The target is a bacterial cupin, a member of a family built on a small β-barrel. The site combines strands and loops, with hydrophobic patches lying beside charged side chains.

Target sequence: MDNRSHREFHPVDPDDGWQVPSGYPDGIQQKVLAGGLDEGGRRGLRTRLLRFDPGSFTTRPFVHDYWEEVVLVSGDLEVGGQPFTPLTYACRPPGVAHGPFRSVGGCVLFEVHYFGPGEGDPA

Starting nanobody: QVQLQESGGGLVEAGGSLRLSCLGSGLISGFLPMGWFRQAPGKEREFVASISGNGSTTNYADSVKGRFTISRDNAKNTVYLQMSSLKPEDTAVYYCAGSRLGYGTVWGQGTQVTVSS

Structure prediction before any mutation:
Amino acid sequence: MDNRSHREFHPVDPDDGWQVPSGYPDGIQQKVLAGGLDEGGRRGLRTRLLRFDPGSFTTRPFVHDYWEEVVLVSGDLEVGGQPFTPLTYACRPPGVAHGPFRSVGGCVLFEVHYFGPGEGDPA
Amino acid sequence: QVQLQESGGGLVEAGGSLRLSCLGSGLISGFLPMGWFRQAPGKEREFVASISGNGSTTNYADSVKGRFTISRDNAKNTVYLQMSSLKPEDTAVYYCAGSRLGYGTVWGQGTQVTVSS
């Protein structure tokens, strides 16, 4: 499903569209702003917010087959034991392990996910 | 500048109740979660409760479930912690925490809660 039609400035609804992503604990939720990934087909682009409630954490590092660009936009985040605060940016090629994650005070991340040129691209 | 102000702490007998307030004028948003934490002498700061930006989702530490209620009034820029059935082990300095987009986590100065036996 390609949900990347033009959408001009609009408020982000704070209440709707939050879901716990697969493999995440209940205190961590995503809100997809645009697009979606087809991981089996290795195609698509997803832009989302990822929100940690205060005290949320994961126990294992993550690895995935798509590129991830991430900005920490609010709060605090510990990644692999290293603390970070806004604004902080990460670019992760496919296959790079990252995490585990912890947020004491809660945080919000802005994330873009995509596959590289030619990977899964039908054209 | 982001500032949080806790109030409502004090001395109370076991079984009693207190209501804590956390005022964050101009900085509490319906988008961002807020939390309460506490620190007893000689212990690390521990999570107590959290509330989503619009108040629809709350979480509690097991040690306070059923006794404490977190709520928020975004029109007043205030988050509350209603504490009931207080026990001596609830004695601690209570801190609220929150943030604003583009900013790191902000902590209040804390309010002392002392529960006597």

Structures and outcomes here are all computed, so every shift in binding is a prediction rather than a measurement. Numbering is sequential along each chain, and changes are always to the binder.

At the start, the binder's CDR1 loop sets Phe31 against a hydrophobic patch, CDR2 hydrogen-bonds to target Asp15 and Asp53, and CDR3 pairs its backbone with target Val73 and Gly75. Framework aromatics cover target Pro54 and Val104. Each variant is compared with the baseline, the best design so far.

A97V with L101M: good idea or bad idea? In CDR3, Ala97 has no steady contact, and Leu101 grazes target Val73, Ser74 and Val108.

Prediction: Good idea; modelled affinity rises, and both changes enter the baseline. Val97 rests against target Pro54 and Gly105, and Met101 against Val73. Snugger hydrophobic packing probably helps, though either change could be responsible.

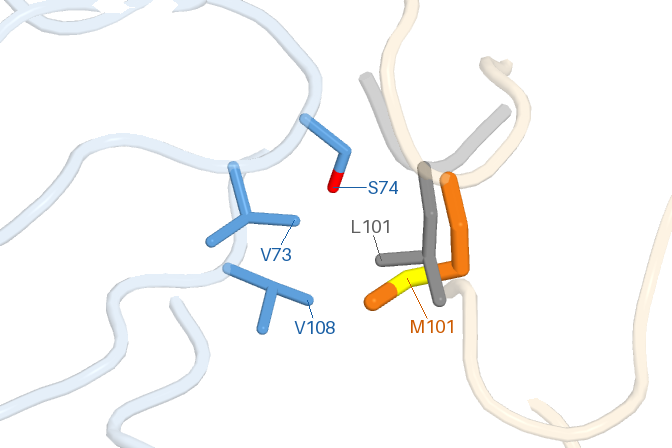
L101M beside target Val73, Ser74 and Val108, with the old side chain gray, the new one orange and target residues blue. In every panel, a dashed line is a polar contact in that particular model; the text counts only contacts that most of the models share.

Would you keep or drop G102F with Y103N? These CDR3 residues make the backbone hydrogen bonds to target Val73 and Gly75.

Prediction: Drop it; computed binding suffers badly. Both bonds survive, so the contacts leave the loss unexplained.

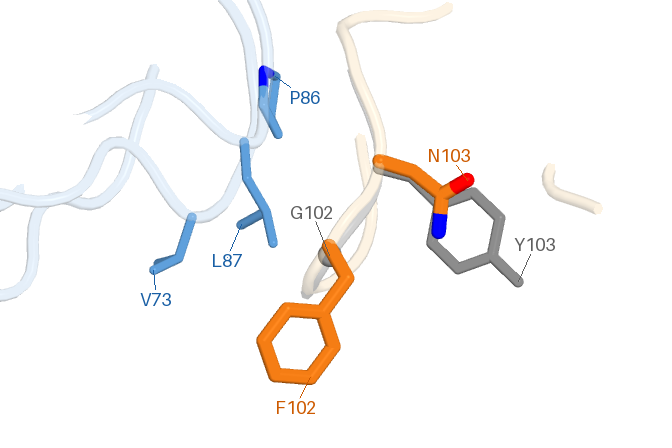
G102F and Y103N near target Val73, Pro86 and Leu87.

After V97A and G104A, how well does the nanobody bind? Val97 lies against target Pro54 and Gly105, while Gly104 brushes Gly75 and Pro86.

Prediction: Probably far less well, and no reliable bound arrangement emerges. The starting design docks with Ala97, which casts suspicion on G104A without isolating it.

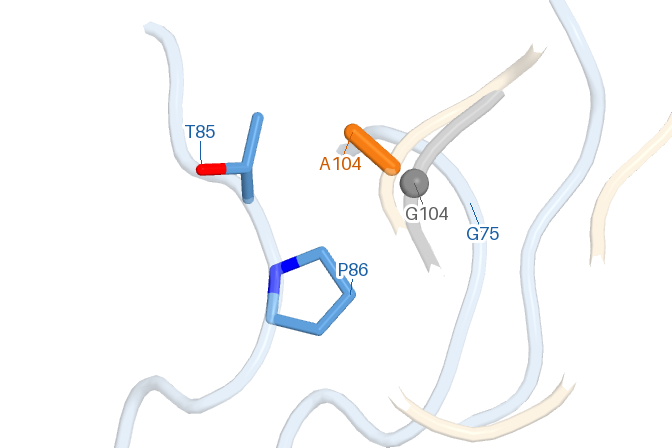
G104A near target Gly75, Thr85 and Pro86.

What is your best estimate: does F31N with S99N strengthen, weaken or preserve binding? Phe31 covers target Val12, Asp13, Pro14, Trp18 and Leu49, and its backbone bonds to Arg51. Binder Ser99 skims target Ser74 and Gly75.

Prediction: Strengthens, by this estimate, and the pair joins the baseline. The binder shifts. Asn31 meets target Asp15, bonding through its own backbone, while Asn99 hydrogen-bonds to target Ser74 and lies against Gly106. Binder Thr57, Arg100 and Met101 gain packing with target Asp26, Pro14 and Leu49 respectively, as binder Pro33, Phe47 and Ser50 ease off target Pro54. The new contacts together seem to outweigh the lost aromatic packing.

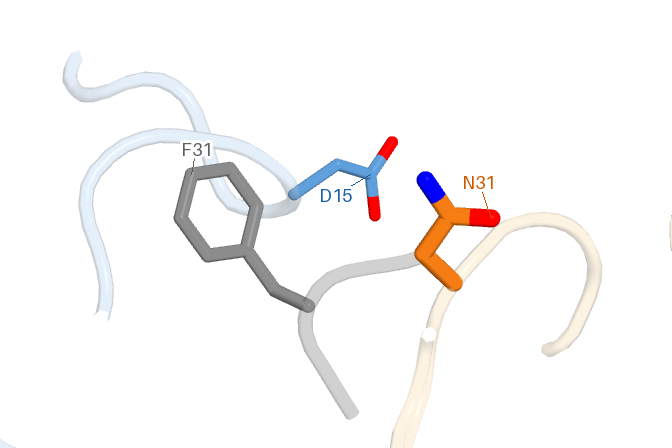
F31N beside target Asp15, with the old binder laid onto the new pose.

Does G98L with N99Y tend to improve or spoil binding? Gly98 lightly touches target Pro54 and Gly105, and Asn99 holds the bond to Ser74.

Prediction: It is expected to spoil it severely, leaving no dependable placement. Two bulky side chains may crowd this stretch while sacrificing the asparagine's bond.

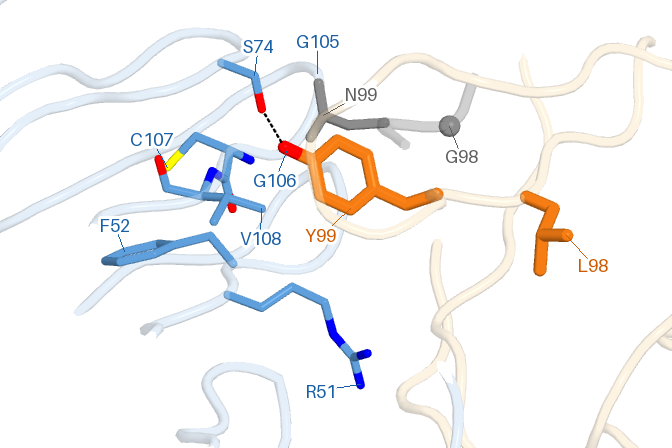
G98L and N99Y near target Ser74, Gly105 and Gly106.

G30A with T105V: good idea or bad? Gly30 in CDR1 grazes target Asp15, and Thr105 in CDR3 rests on target Gly105.

Prediction: Bad idea; computed binding drops sharply, and the binder's position becomes uncertain. Lost glycine flexibility or the lost threonine hydroxyl might matter, but there are no trustworthy contacts to judge by.

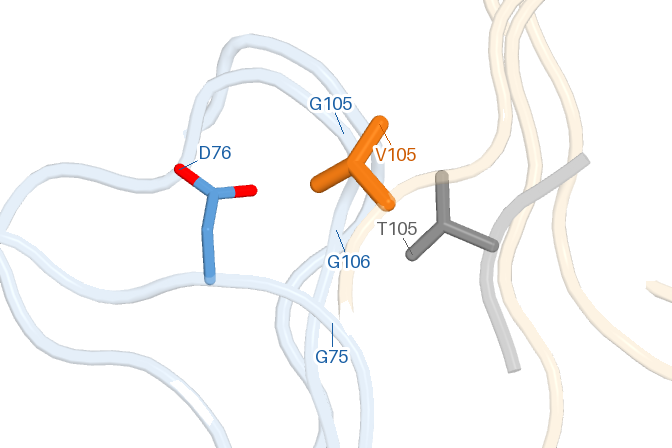
T105V near target Gly75, Asp76 and Gly105.

Would you keep or drop G30Y with P33K? Gly30 is just within reach of target Asp15, while Pro33 sits against target Arg51 and Asp53.

Prediction: Drop it; modelled binding suffers greatly. In a shifted pose, Tyr30 meets target Pro14, and Lys33 forms a salt bridge with target Asp53 but also approaches the positive Arg51. Binder Asn31 gives up target Asp15 to binder Asn54. Repulsion and rearrangement may cost more than the salt bridge earns.

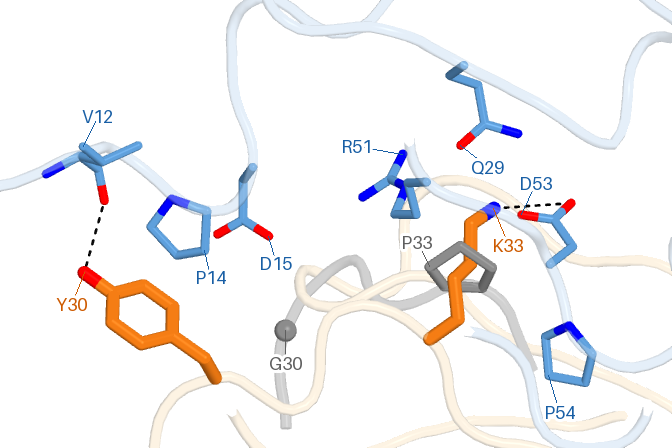
G30Y and P33K near target Pro14, Arg51 and Asp53.

After P33W and G35F, how well does the nanobody bind? Pro33 contacts target Arg51 and Asp53, and Gly35 just reaches target Pro54.

Prediction: Probably much less well, with no convincing fit. Two large rings may need more room than this surface offers.

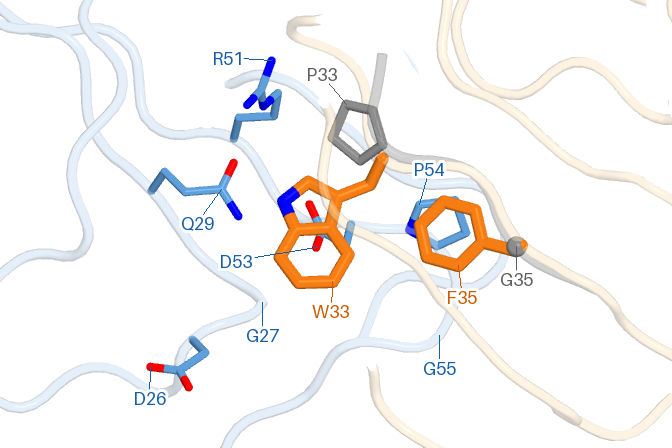
P33W and G35F laid onto the earlier pose, near target Arg51, Asp53 and Pro54.

Would you estimate that S50P with M101Y strengthens, weakens or preserves binding? Ser50 in CDR2 brushes target Pro54, while Met101 nestles among target Val12, Pro14, Leu49 and Val108.

Prediction: Weakens it greatly, by this estimate, and the docking is unresolved. Proline could distort the binder's strand, or rigid tyrosine could suit the hydrophobic patch less well than flexible methionine.

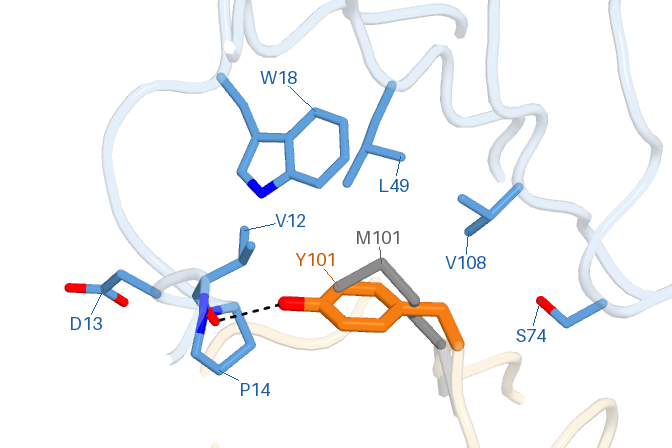
M101Y among target Val12, Pro14, Leu49 and Val108.

Does P33L with T105E tend to improve or spoil binding? Pro33 leans on target Arg51 and Asp53, and Thr105 on target Gly105.

Prediction: It is expected to spoil it badly, with no settled pose. Leucine may alter CDR1's shape, and glutamate brings a charge that could be costly to bury.

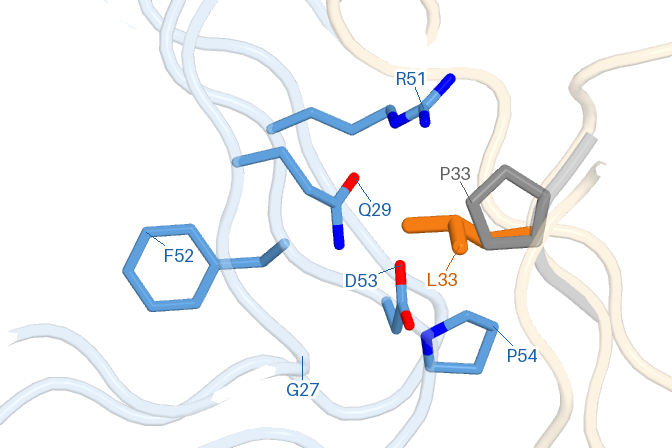
P33L laid onto the earlier pose, near target Arg51 and Asp53.

P33E with S52F: good idea or bad? Pro33 adjoins target Arg51 and Asp53, and Ser52 in CDR2 grazes that same aspartate.

Prediction: Bad idea; computed binding falls steeply, and no credible complex forms. Glutamate might attract target Arg51 yet repel Asp53, while phenylalanine adds bulk nearby.

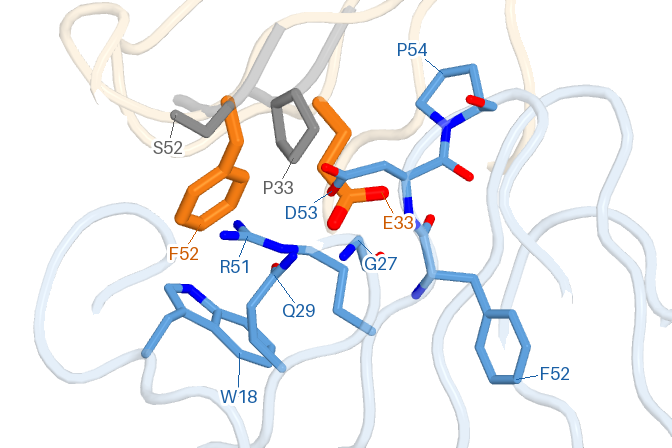
P33E and S52F laid onto the earlier pose, near target Arg51 and Asp53.

Would you keep or drop R100K with G104N? Arg100 lies against target Pro14 and forms a salt bridge with Asp15. Binder Gly104 skims target Ser74.

Prediction: Drop it; predicted binding suffers heavily. Lys100 only brushes target Ser74, and Asn104 only Gly75 and Pro86. CDR3 regains bonds to the target backbone, but binder Asn31 loses its bond to Asp15. Positive charge alone apparently cannot hold the salt bridge in this variant.

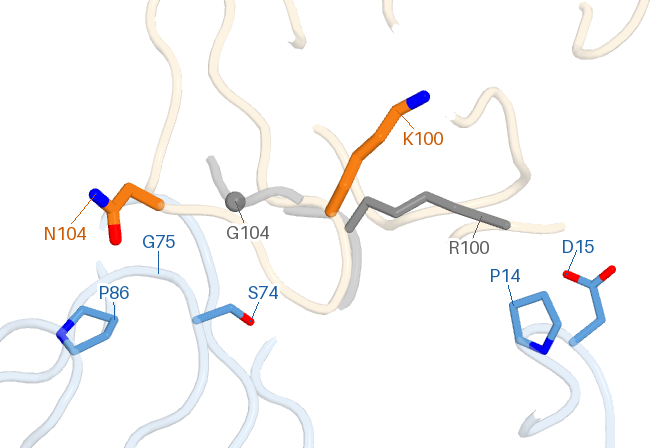
R100K and G104N near target Pro14, Asp15 and Ser74.

After G98Y and R100V, how well does the nanobody bind? Gly98 scarcely meets target Pro54 and Gly105, while Arg100 engages target Pro14 and Asp15.

Prediction: Probably far less well. Both new side chains make only glancing contact, and binder Thr105 loses its packing with target Gly105. The missing salt bridge is a plausible cause shared with the previous variant.

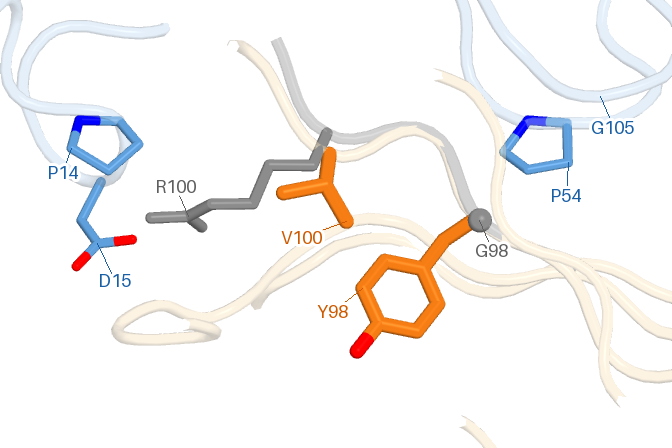
G98Y and R100V near target Pro14, Asp15, Pro54 and Gly105.

By your estimate, does P33I with G104L strengthen, weaken or preserve binding? Pro33 rests on target Arg51 and Asp53, and Gly104 grazes target Ser74.

Prediction: Weakens it markedly, by this estimate, with no clear binding mode. Proline and glycine both have unusual backbone preferences, so either loop may lose its shape.

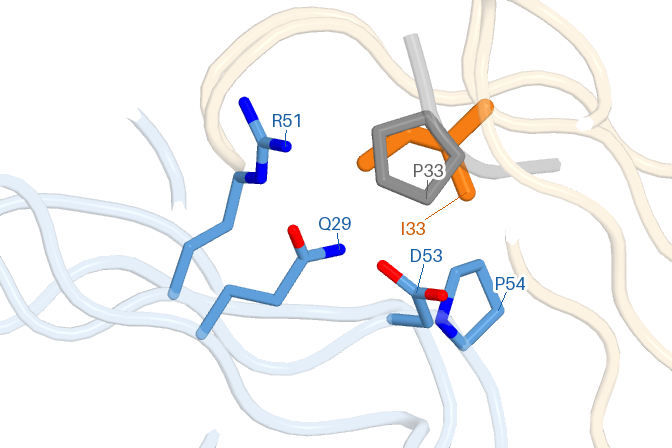
P33I near target Gln29, Arg51, Asp53 and Pro54.

Does G30S with P33F tend to improve or spoil binding? In CDR1, Gly30 brushes target Asp15, and Pro33 meets target Arg51 and Asp53.

Prediction: It is expected to spoil it severely, and the binder cannot be placed with confidence. Charged, aliphatic and aromatic replacements for Pro33 all fare poorly, suggesting that its compact ring suits the spot, although each comes with a second change.

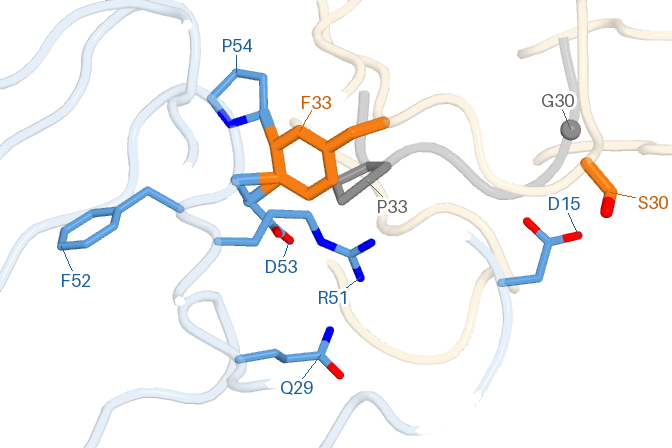
G30S and P33F near target Asp15, Arg51 and Asp53.

L32P with S50R: good idea or bad? Leu32 in CDR1 has no lasting target contact, and Ser50 only grazes target Pro54.

Prediction: Good idea; modelled affinity rises, and both changes are kept. Arg50 stretches along target Asp53 and Ser56 and hydrogen-bonds to the backbone of Gly55, while binder Asn31, Asn99 and Arg100 shed some packing. Arginine's reach and charge plausibly suit this aspartate-bearing loop. Pro32 makes no steady contact but might stiffen CDR1, so the credit cannot be assigned.

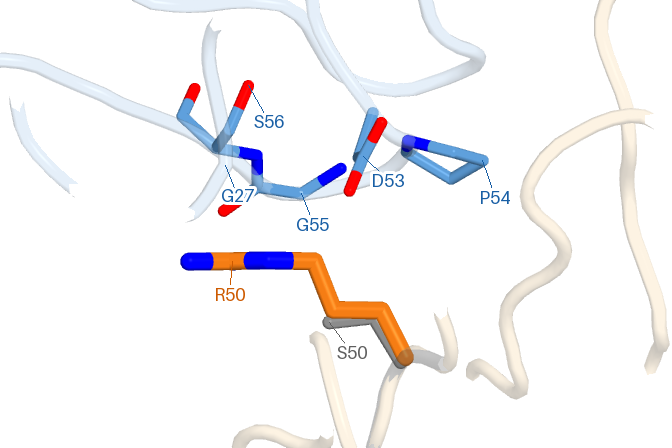
S50R beside target Asp53, Gly55 and Ser56.

The best design overall carries F31N, L32P, S50R, A97V, S99N and L101M. It is predicted to bind far better than the start, through a confidently modelled interface.

Final sequence: QVQLQESGGGLVEAGGSLRLSCLGSGLISGNPPMGWFRQAPGKEREFVARISGNGSTTNYADSVKGRFTISRDNAKNTVYLQMSSLKPEDTAVYYCVGNRMGYGTVWGQGTQVTVSS

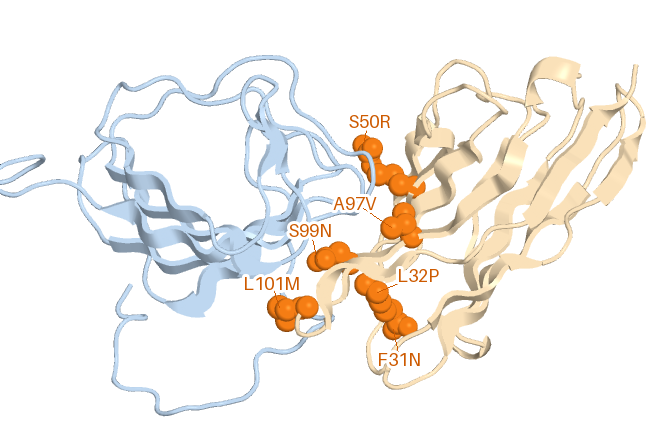
The final complex, with the target pale blue, the binder pale orange and side chains that differ from the start as orange spheres.

So what does this target want? The predictions favor hydrophobic side chains on its nonpolar patches: binder Val97 on target Pro54 and Gly105, flexible Met101 on target Val12 and Pro14, and framework Phe37 and Trp107 on target Val104. Binder Phe47 and Thr105 cover target Gly55 and Gly105. Around these, they favor hydrogen bonds, from the binder's Asn31 backbone to target Asp15, from Asn99 to target Ser74, and from the long Arg50 to the target's Gly55 backbone.

They also favor keeping compact, neutral Pro33 against the opposite charges of target Arg51 and Asp53, and retaining binder Arg100. They argue against adding side chains at binder glycines 30, 35, 98, 102 and 104, or placing tyrosine at 99 or 101. Because the changes all come in pairs, each preference at a single position remains an inference.